# Side-chain swaps in a minibinder against a YopX-like domain protein

The starting design was an 88-residue helical minibinder that laid its fourth helix across a largely aromatic and aliphatic patch on a YopX-like domain protein from an unclassified Caudoviricetes phage.

Target sequence: MIEIKFKGTHPQSNVVMAVCVIDWMNNEVYFEHDSDIGYGIEECKLKQFTGLKDKNGVDIYDGDLLKWDSVDLVMECKFELEDCAFVLSNARGKGGAMMNQDYMLNYRVINGD

Starting binder: MIKEKTKKYLRRFLRYLREKLEEIGEEELLEFLEEADLPPNLAPLVLDIVKSDKEFDDLTEKEQEAIYFAFQMLEYKFPDIRRRIYSE

Every structure and effect on binding described here came from computation, and none was measured. Residues are the binder's unless marked as the target's.

Along helix 4, E65, Y68, F69 and Q72 surrounded target W68, while M73 and Y76 lay against the target's G95–A97 loop. K3 and D37 added polar contacts from binder loops. This was the first working design, the best so far against which each variant was compared.

## E65K/M73G

E65 packed on target W68 and hydrogen-bonded to it and target S70, while M73 rested on target G95 and G96. The calculation strongly disfavored the pair and found no reliable pose. Reversed charge, lost packing or a helix weakened by glycine could each have been responsible.

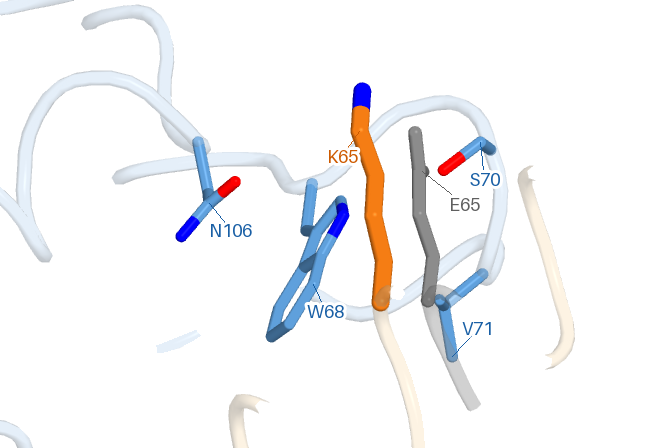
E65K near target W68 and S70, with the old side chain gray, the new one orange and target residues blue. These views use one predicted model apiece and draw its polar contacts as dashes; only those that persist from model to model count as bonds in the text.

## E65Y/F71W

This variant replaced E65, the partner of target W68 and S70, along with F71, which only grazed target Y103. Computed binding fell sharply, leaving no trustworthy placement. Two larger rings may have been hard to accommodate.

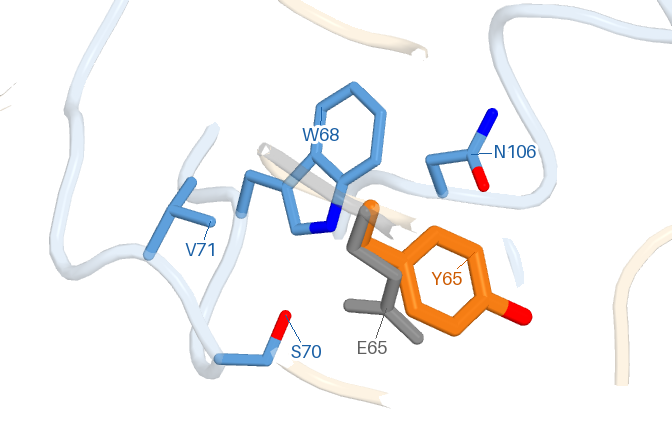
E65Y laid onto the earlier design's pose, near target W68 and S70.

## L42R/Y76M

L42 had no steady contact, whereas Y76 hydrogen-bonded to target D83 and packed on target V87, G96 and A97. The pair was predicted to be neutral. R42 brushed target S70 and V71, and M76 packed on target D83, V87 and M98, suggesting that a long hydrophobic chain could stand in for the ring.

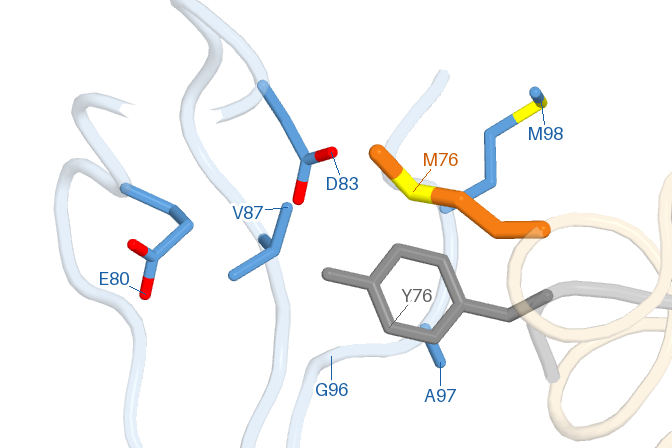
Y76M near target D83, V87 and M98.

## E65K/Q72E

Both E65 and Q72 touched target W68, and Q72 also packed on target Y103 and hydrogen-bonded to target Y107. These swaps were predicted to be highly deleterious, with no dependable pose. Lysine at 65 was again a suspect, but so was a new charge among the target's aromatic rings.

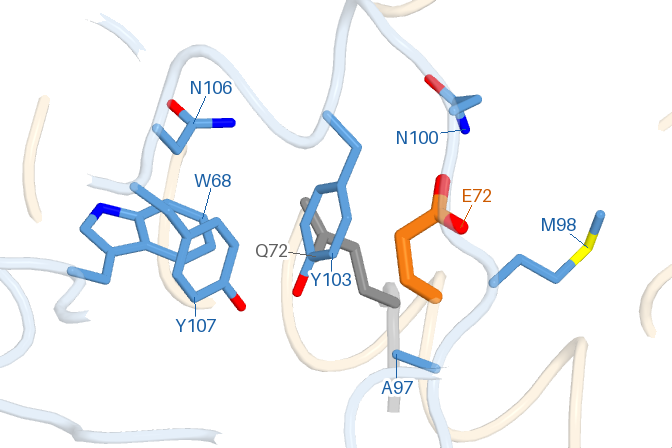
Q72E near target W68, Y103 and Y107.

## F69M/Y76Q

F69 sat on target W68 and L73, and Y76 spanned target D83, V87, G96 and A97. Computed binding went far down. M69 kept its partners and added target V71 and Y107, while Q76 hydrogen-bonded to the backbone of target G96 and M98 but left target V87. The new contacts apparently could not replace two aromatic rings.

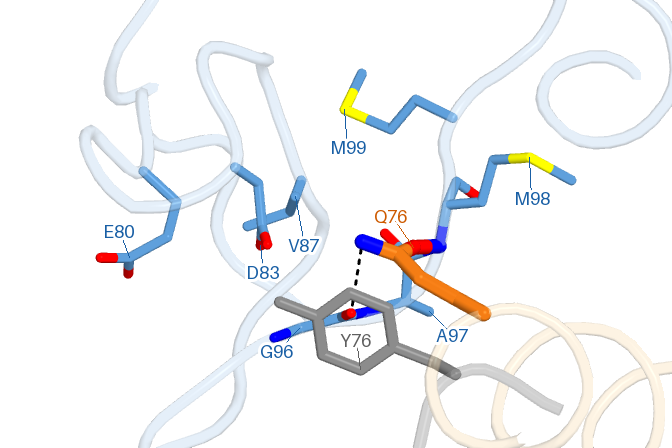
Y76Q near target V87, G96 and M98.

## E65I

Here E65, hydrogen-bonded to target W68 and S70, was swapped alone. The calculation disfavored the change. Isoleucine still packed on target W68 but could make neither bond, so polarity seemed to matter here.

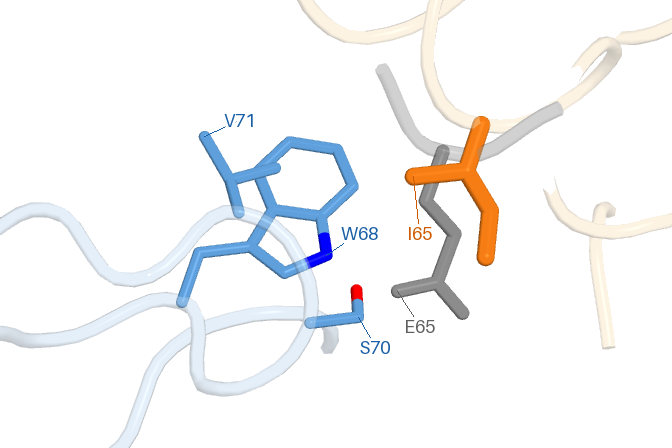
E65I near target W68 and S70.

## K3P/D37G

K3 formed a salt bridge with target D102. D37 hydrogen-bonded to target N90 and the backbone of target G95, and packed on target K94 and G95. Computed binding went up, and this became the working design. P3 had no steady contact and G37 hardly any, so contacts did not explain the gain. Altered loop conformations might have.

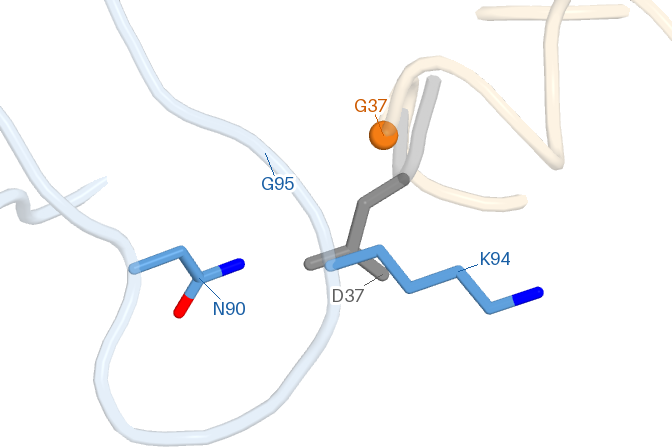
D37G near target N90, K94 and G95.

## G37A/E75Q

G37 skimmed target K94 and G95, while E75 packed on and hydrogen-bonded to target Y103. The pair was predicted to be deleterious. A37 packed on target K94, and Q75 kept the hydrogen bond but lost the packing. The loop may have preferred glycine's flexibility, though neither swap was isolated.

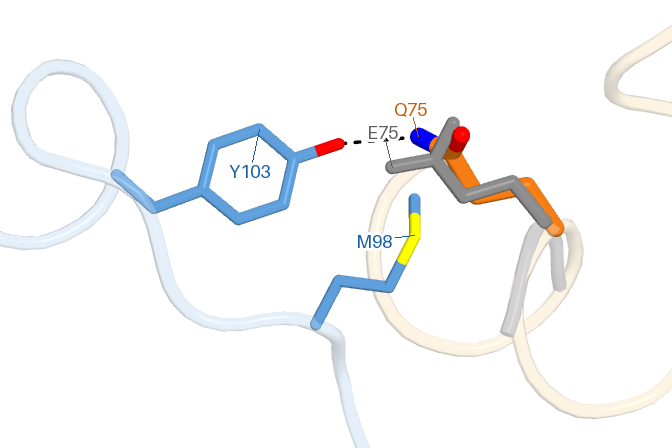
E75Q near target M98 and Y103.

## G37D/Y86R

G37 lay lightly against target K94 and G95, as Y86 did against target Y103. Computed binding declined. The restored aspartate regained its hydrogen bonds to target N90 and G95, and R86 made one to target Y103. Such bonds may not have repaid the cost of displacing water.

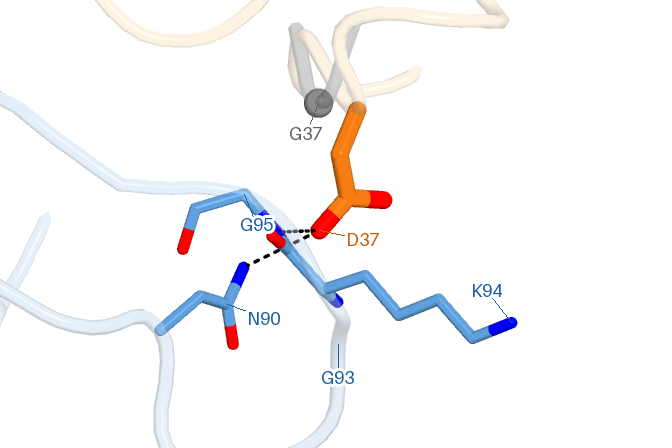
G37D near target N90, K94 and G95.

## E65M

In the working design, E65 packed on target W68 and hydrogen-bonded to target S70. Methionine was disfavored by the calculation. Like isoleucine, it kept only the packing, which pointed to the missing carboxylate more than to side-chain shape.

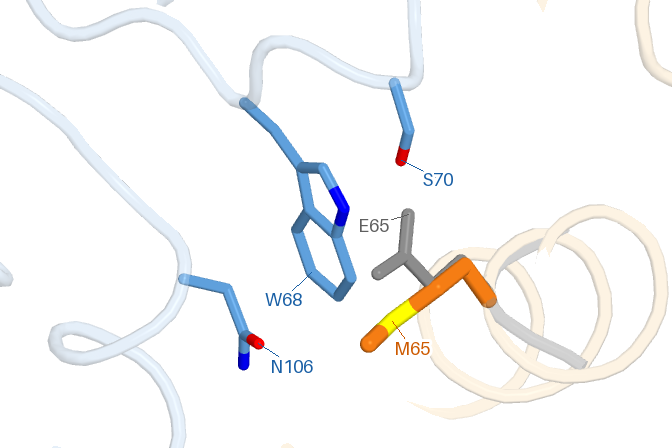
E65M near target W68 and S70.

## E34D

E34, in helix 2, made only glancing contact with target K94. Shortening it was predicted to be beneficial, and the swap was carried forward. D34 formed a salt bridge and a backbone hydrogen bond with that lysine, probably because the shorter chain placed the charge better.

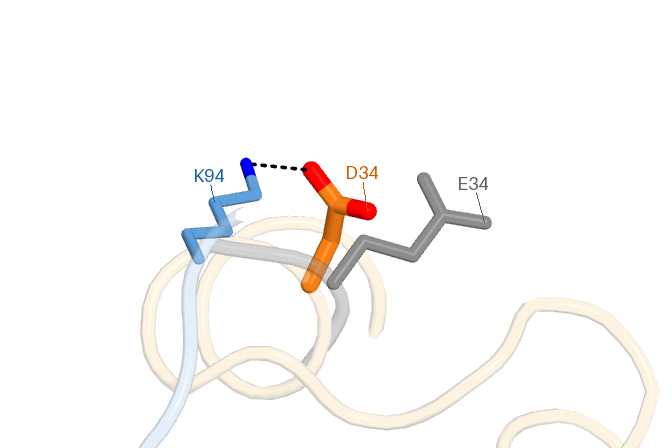
E34D beside target K94.

## Y68H/Q72L

Y68 packed on target W68, Y103 and N106, while Q72 touched target Y103 and hydrogen-bonded to target Y107. The calculation came out heavily against this variant and could not place it with confidence. A smaller ring and a missing amide plausibly disrupted the center of the interface.

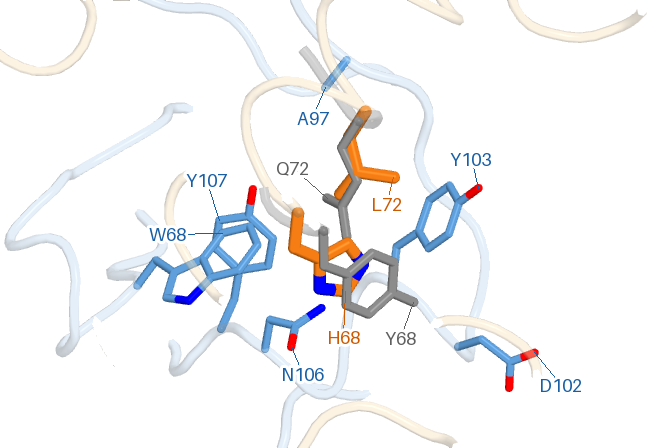
Y68H/Q72L near target W68, Y103, N106 and Y107.

## E65I/F69H

E65 contacted target W68 and S70, and F69 covered target W68, V71 and L73. Computed binding dropped steeply. I65 packed on target W68 and V71, while H69 left both, touching target L73 and M75 and hydrogen-bonding to target Y103. E65I alone had cost less in an earlier design, so a polar ring on this hydrophobic patch probably added harm.

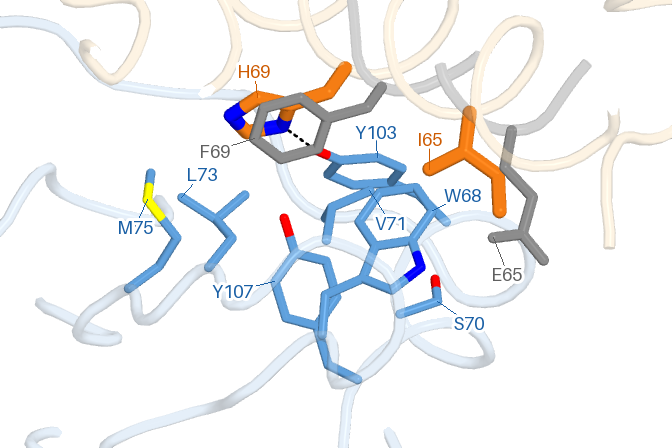
E65I/F69H near target W68, V71, L73 and Y103.

## F69M/Y76V

F69 packed on target W68, V71 and L73, while Y76 reached target D83, V87 and G96–M98. These swaps were predicted to be deleterious. M69 kept all its partners, but V76 reached only target G96 and A97. Valine was probably too short, although F69M could have shared the blame.

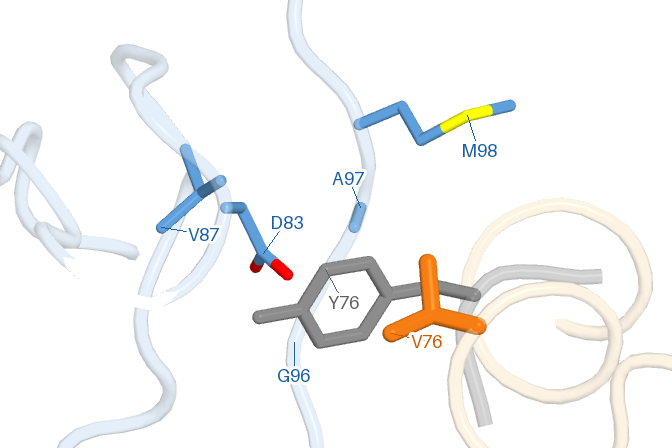
Y76V near target V87, G96, A97 and M98.

## M1I/N41S

M1 had no steady contact, and N41 just brushed target D72. The calculation favored the pair, which joined the working design. I1 made a backbone hydrogen bond to target N106 and P3 now packed on target D102, while S41 remained marginal. A better-seated N-terminus was a possible cause, but neither swap was tested alone.

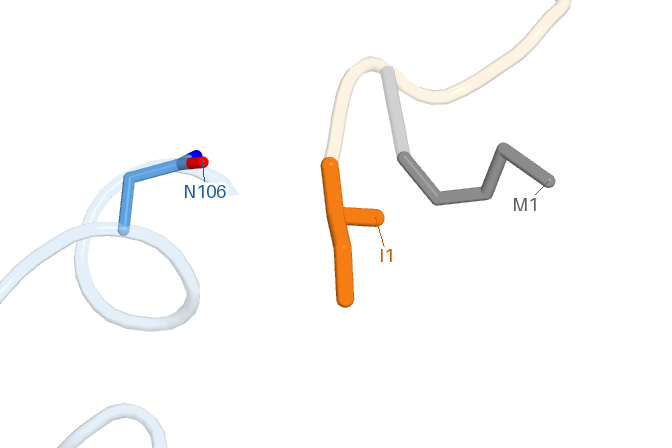
M1I beside target N106.

## E35D

E35 lay at the fringe of target K94. Computed binding was essentially unchanged. D35 stayed equally peripheral, so the shortening that had helped next door apparently depended on exact placement.

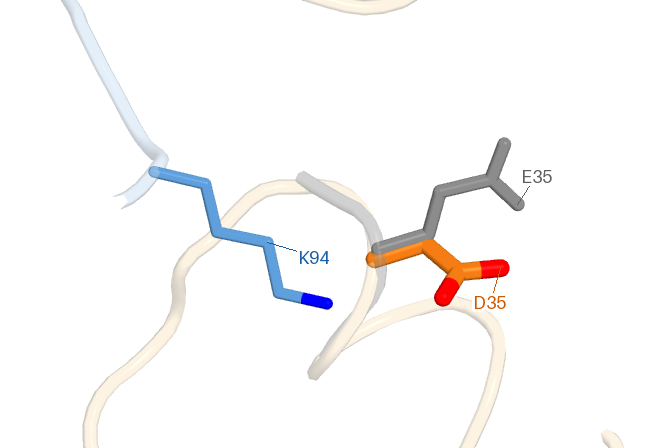
E35D beside target K94.

## L42R/E75A

L42 grazed target V71, and E75 packed on and hydrogen-bonded to target Y103. The combination was predicted to be neutral. R42 packed on target V71 and Y76 regained a hydrogen bond to target D83, while A75 lost contact and Q72 lost its bond to target Y107. Either E75 contributed little or the gains offset the losses.

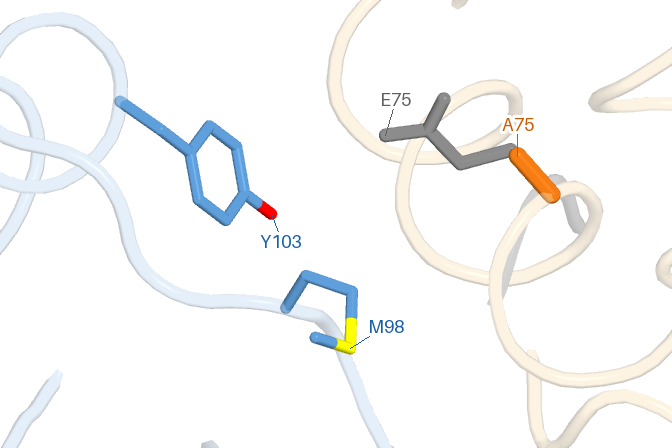
E75A near target M98 and Y103.

## I1H/L42E

I1 hydrogen-bonded through backbone to target N106, and L42 lightly touched target V71. The calculation showed no clear preference. H1 kept the bond, which presumably needed no particular side chain, and E42 stayed at the edge near target S70 and V71.

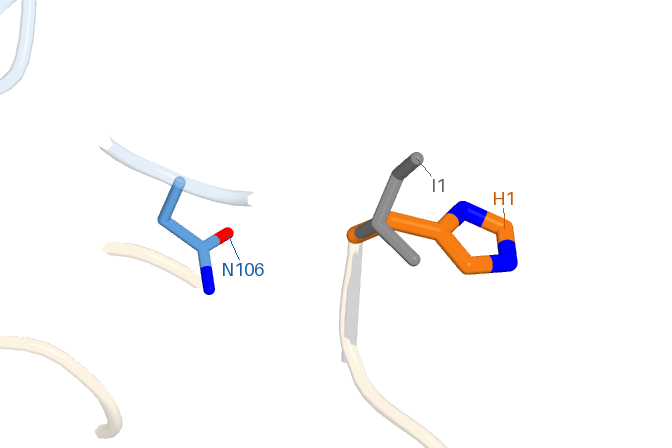
I1H beside target N106.

## E35D/Q72N

E35 skirted target K94, while Q72 packed on target Y103 and hydrogen-bonded to target Y107. Computed binding went down. D35 remained peripheral, N72 lost the hydrogen bond, and E75 came away from target Y103. Since E35D alone was neutral, the shorter asparagine was the likely cause. Similar contacts had vanished harmlessly with L42R/E75A, however, so their loss was not a full explanation.

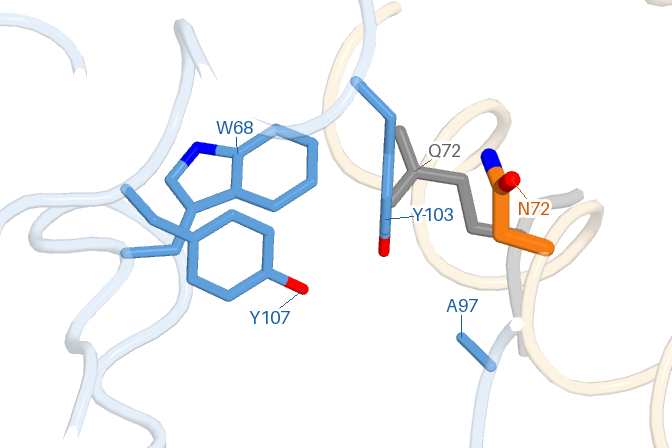
Q72N near target Y103 and Y107.

## What this target wants from a binder

The best design carried M1I/K3P/E34D/D37G/N41S. Its predicted binding was far better than the start's, with a confidently modelled interface and helix 4 unchanged.

Final binder: IIPEKTKKYLRRFLRYLREKLEEIGEEELLEFLDEAGLPPSLAPLVLDIVKSDKEFDDLTEKEQEAIYFAFQMLEYKFPDIRRRIYSE

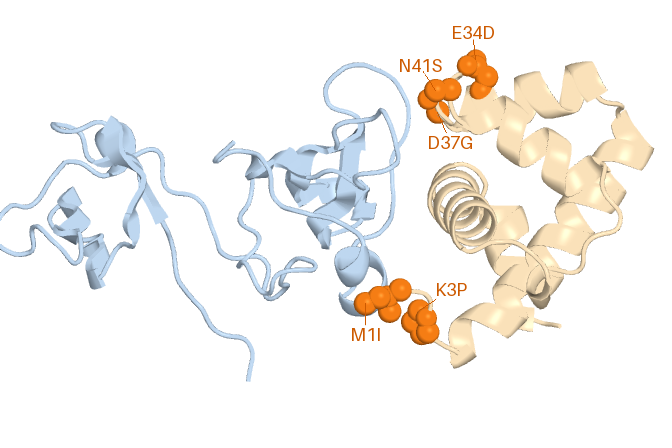
The final complex, with the target pale blue, the binder pale orange and side chains that differ from the start as orange spheres.

The predictions favored an aromatic core, with Y68 against target W68 and Y103, and F69 on target W68, V71 and L73. Position 76 suited a large, mostly hydrophobic side chain reaching target V87 and M98, and M73 covered target G95 and G96. These positions were only changed in paired swaps, so their individual roles remain inferences.

Glutamine was preferred at 72, where it reached target Y107. Glutamate was preferred at 65, even though the final model showed it only packing on target W68.

The predicted gains came from the rim: aspartate at 34 paired with target K94, plus the K3P/D37G and M1I/N41S pairs. Positions 35 and 42 looked tolerant, and 75 accepted alanine alongside L42R.

The calculations argued against hydrophobic residues or lysine at 65, histidine at 68 or 69, a short or polar residue at 76, and loop hydrogen bonds added merely for their own sake.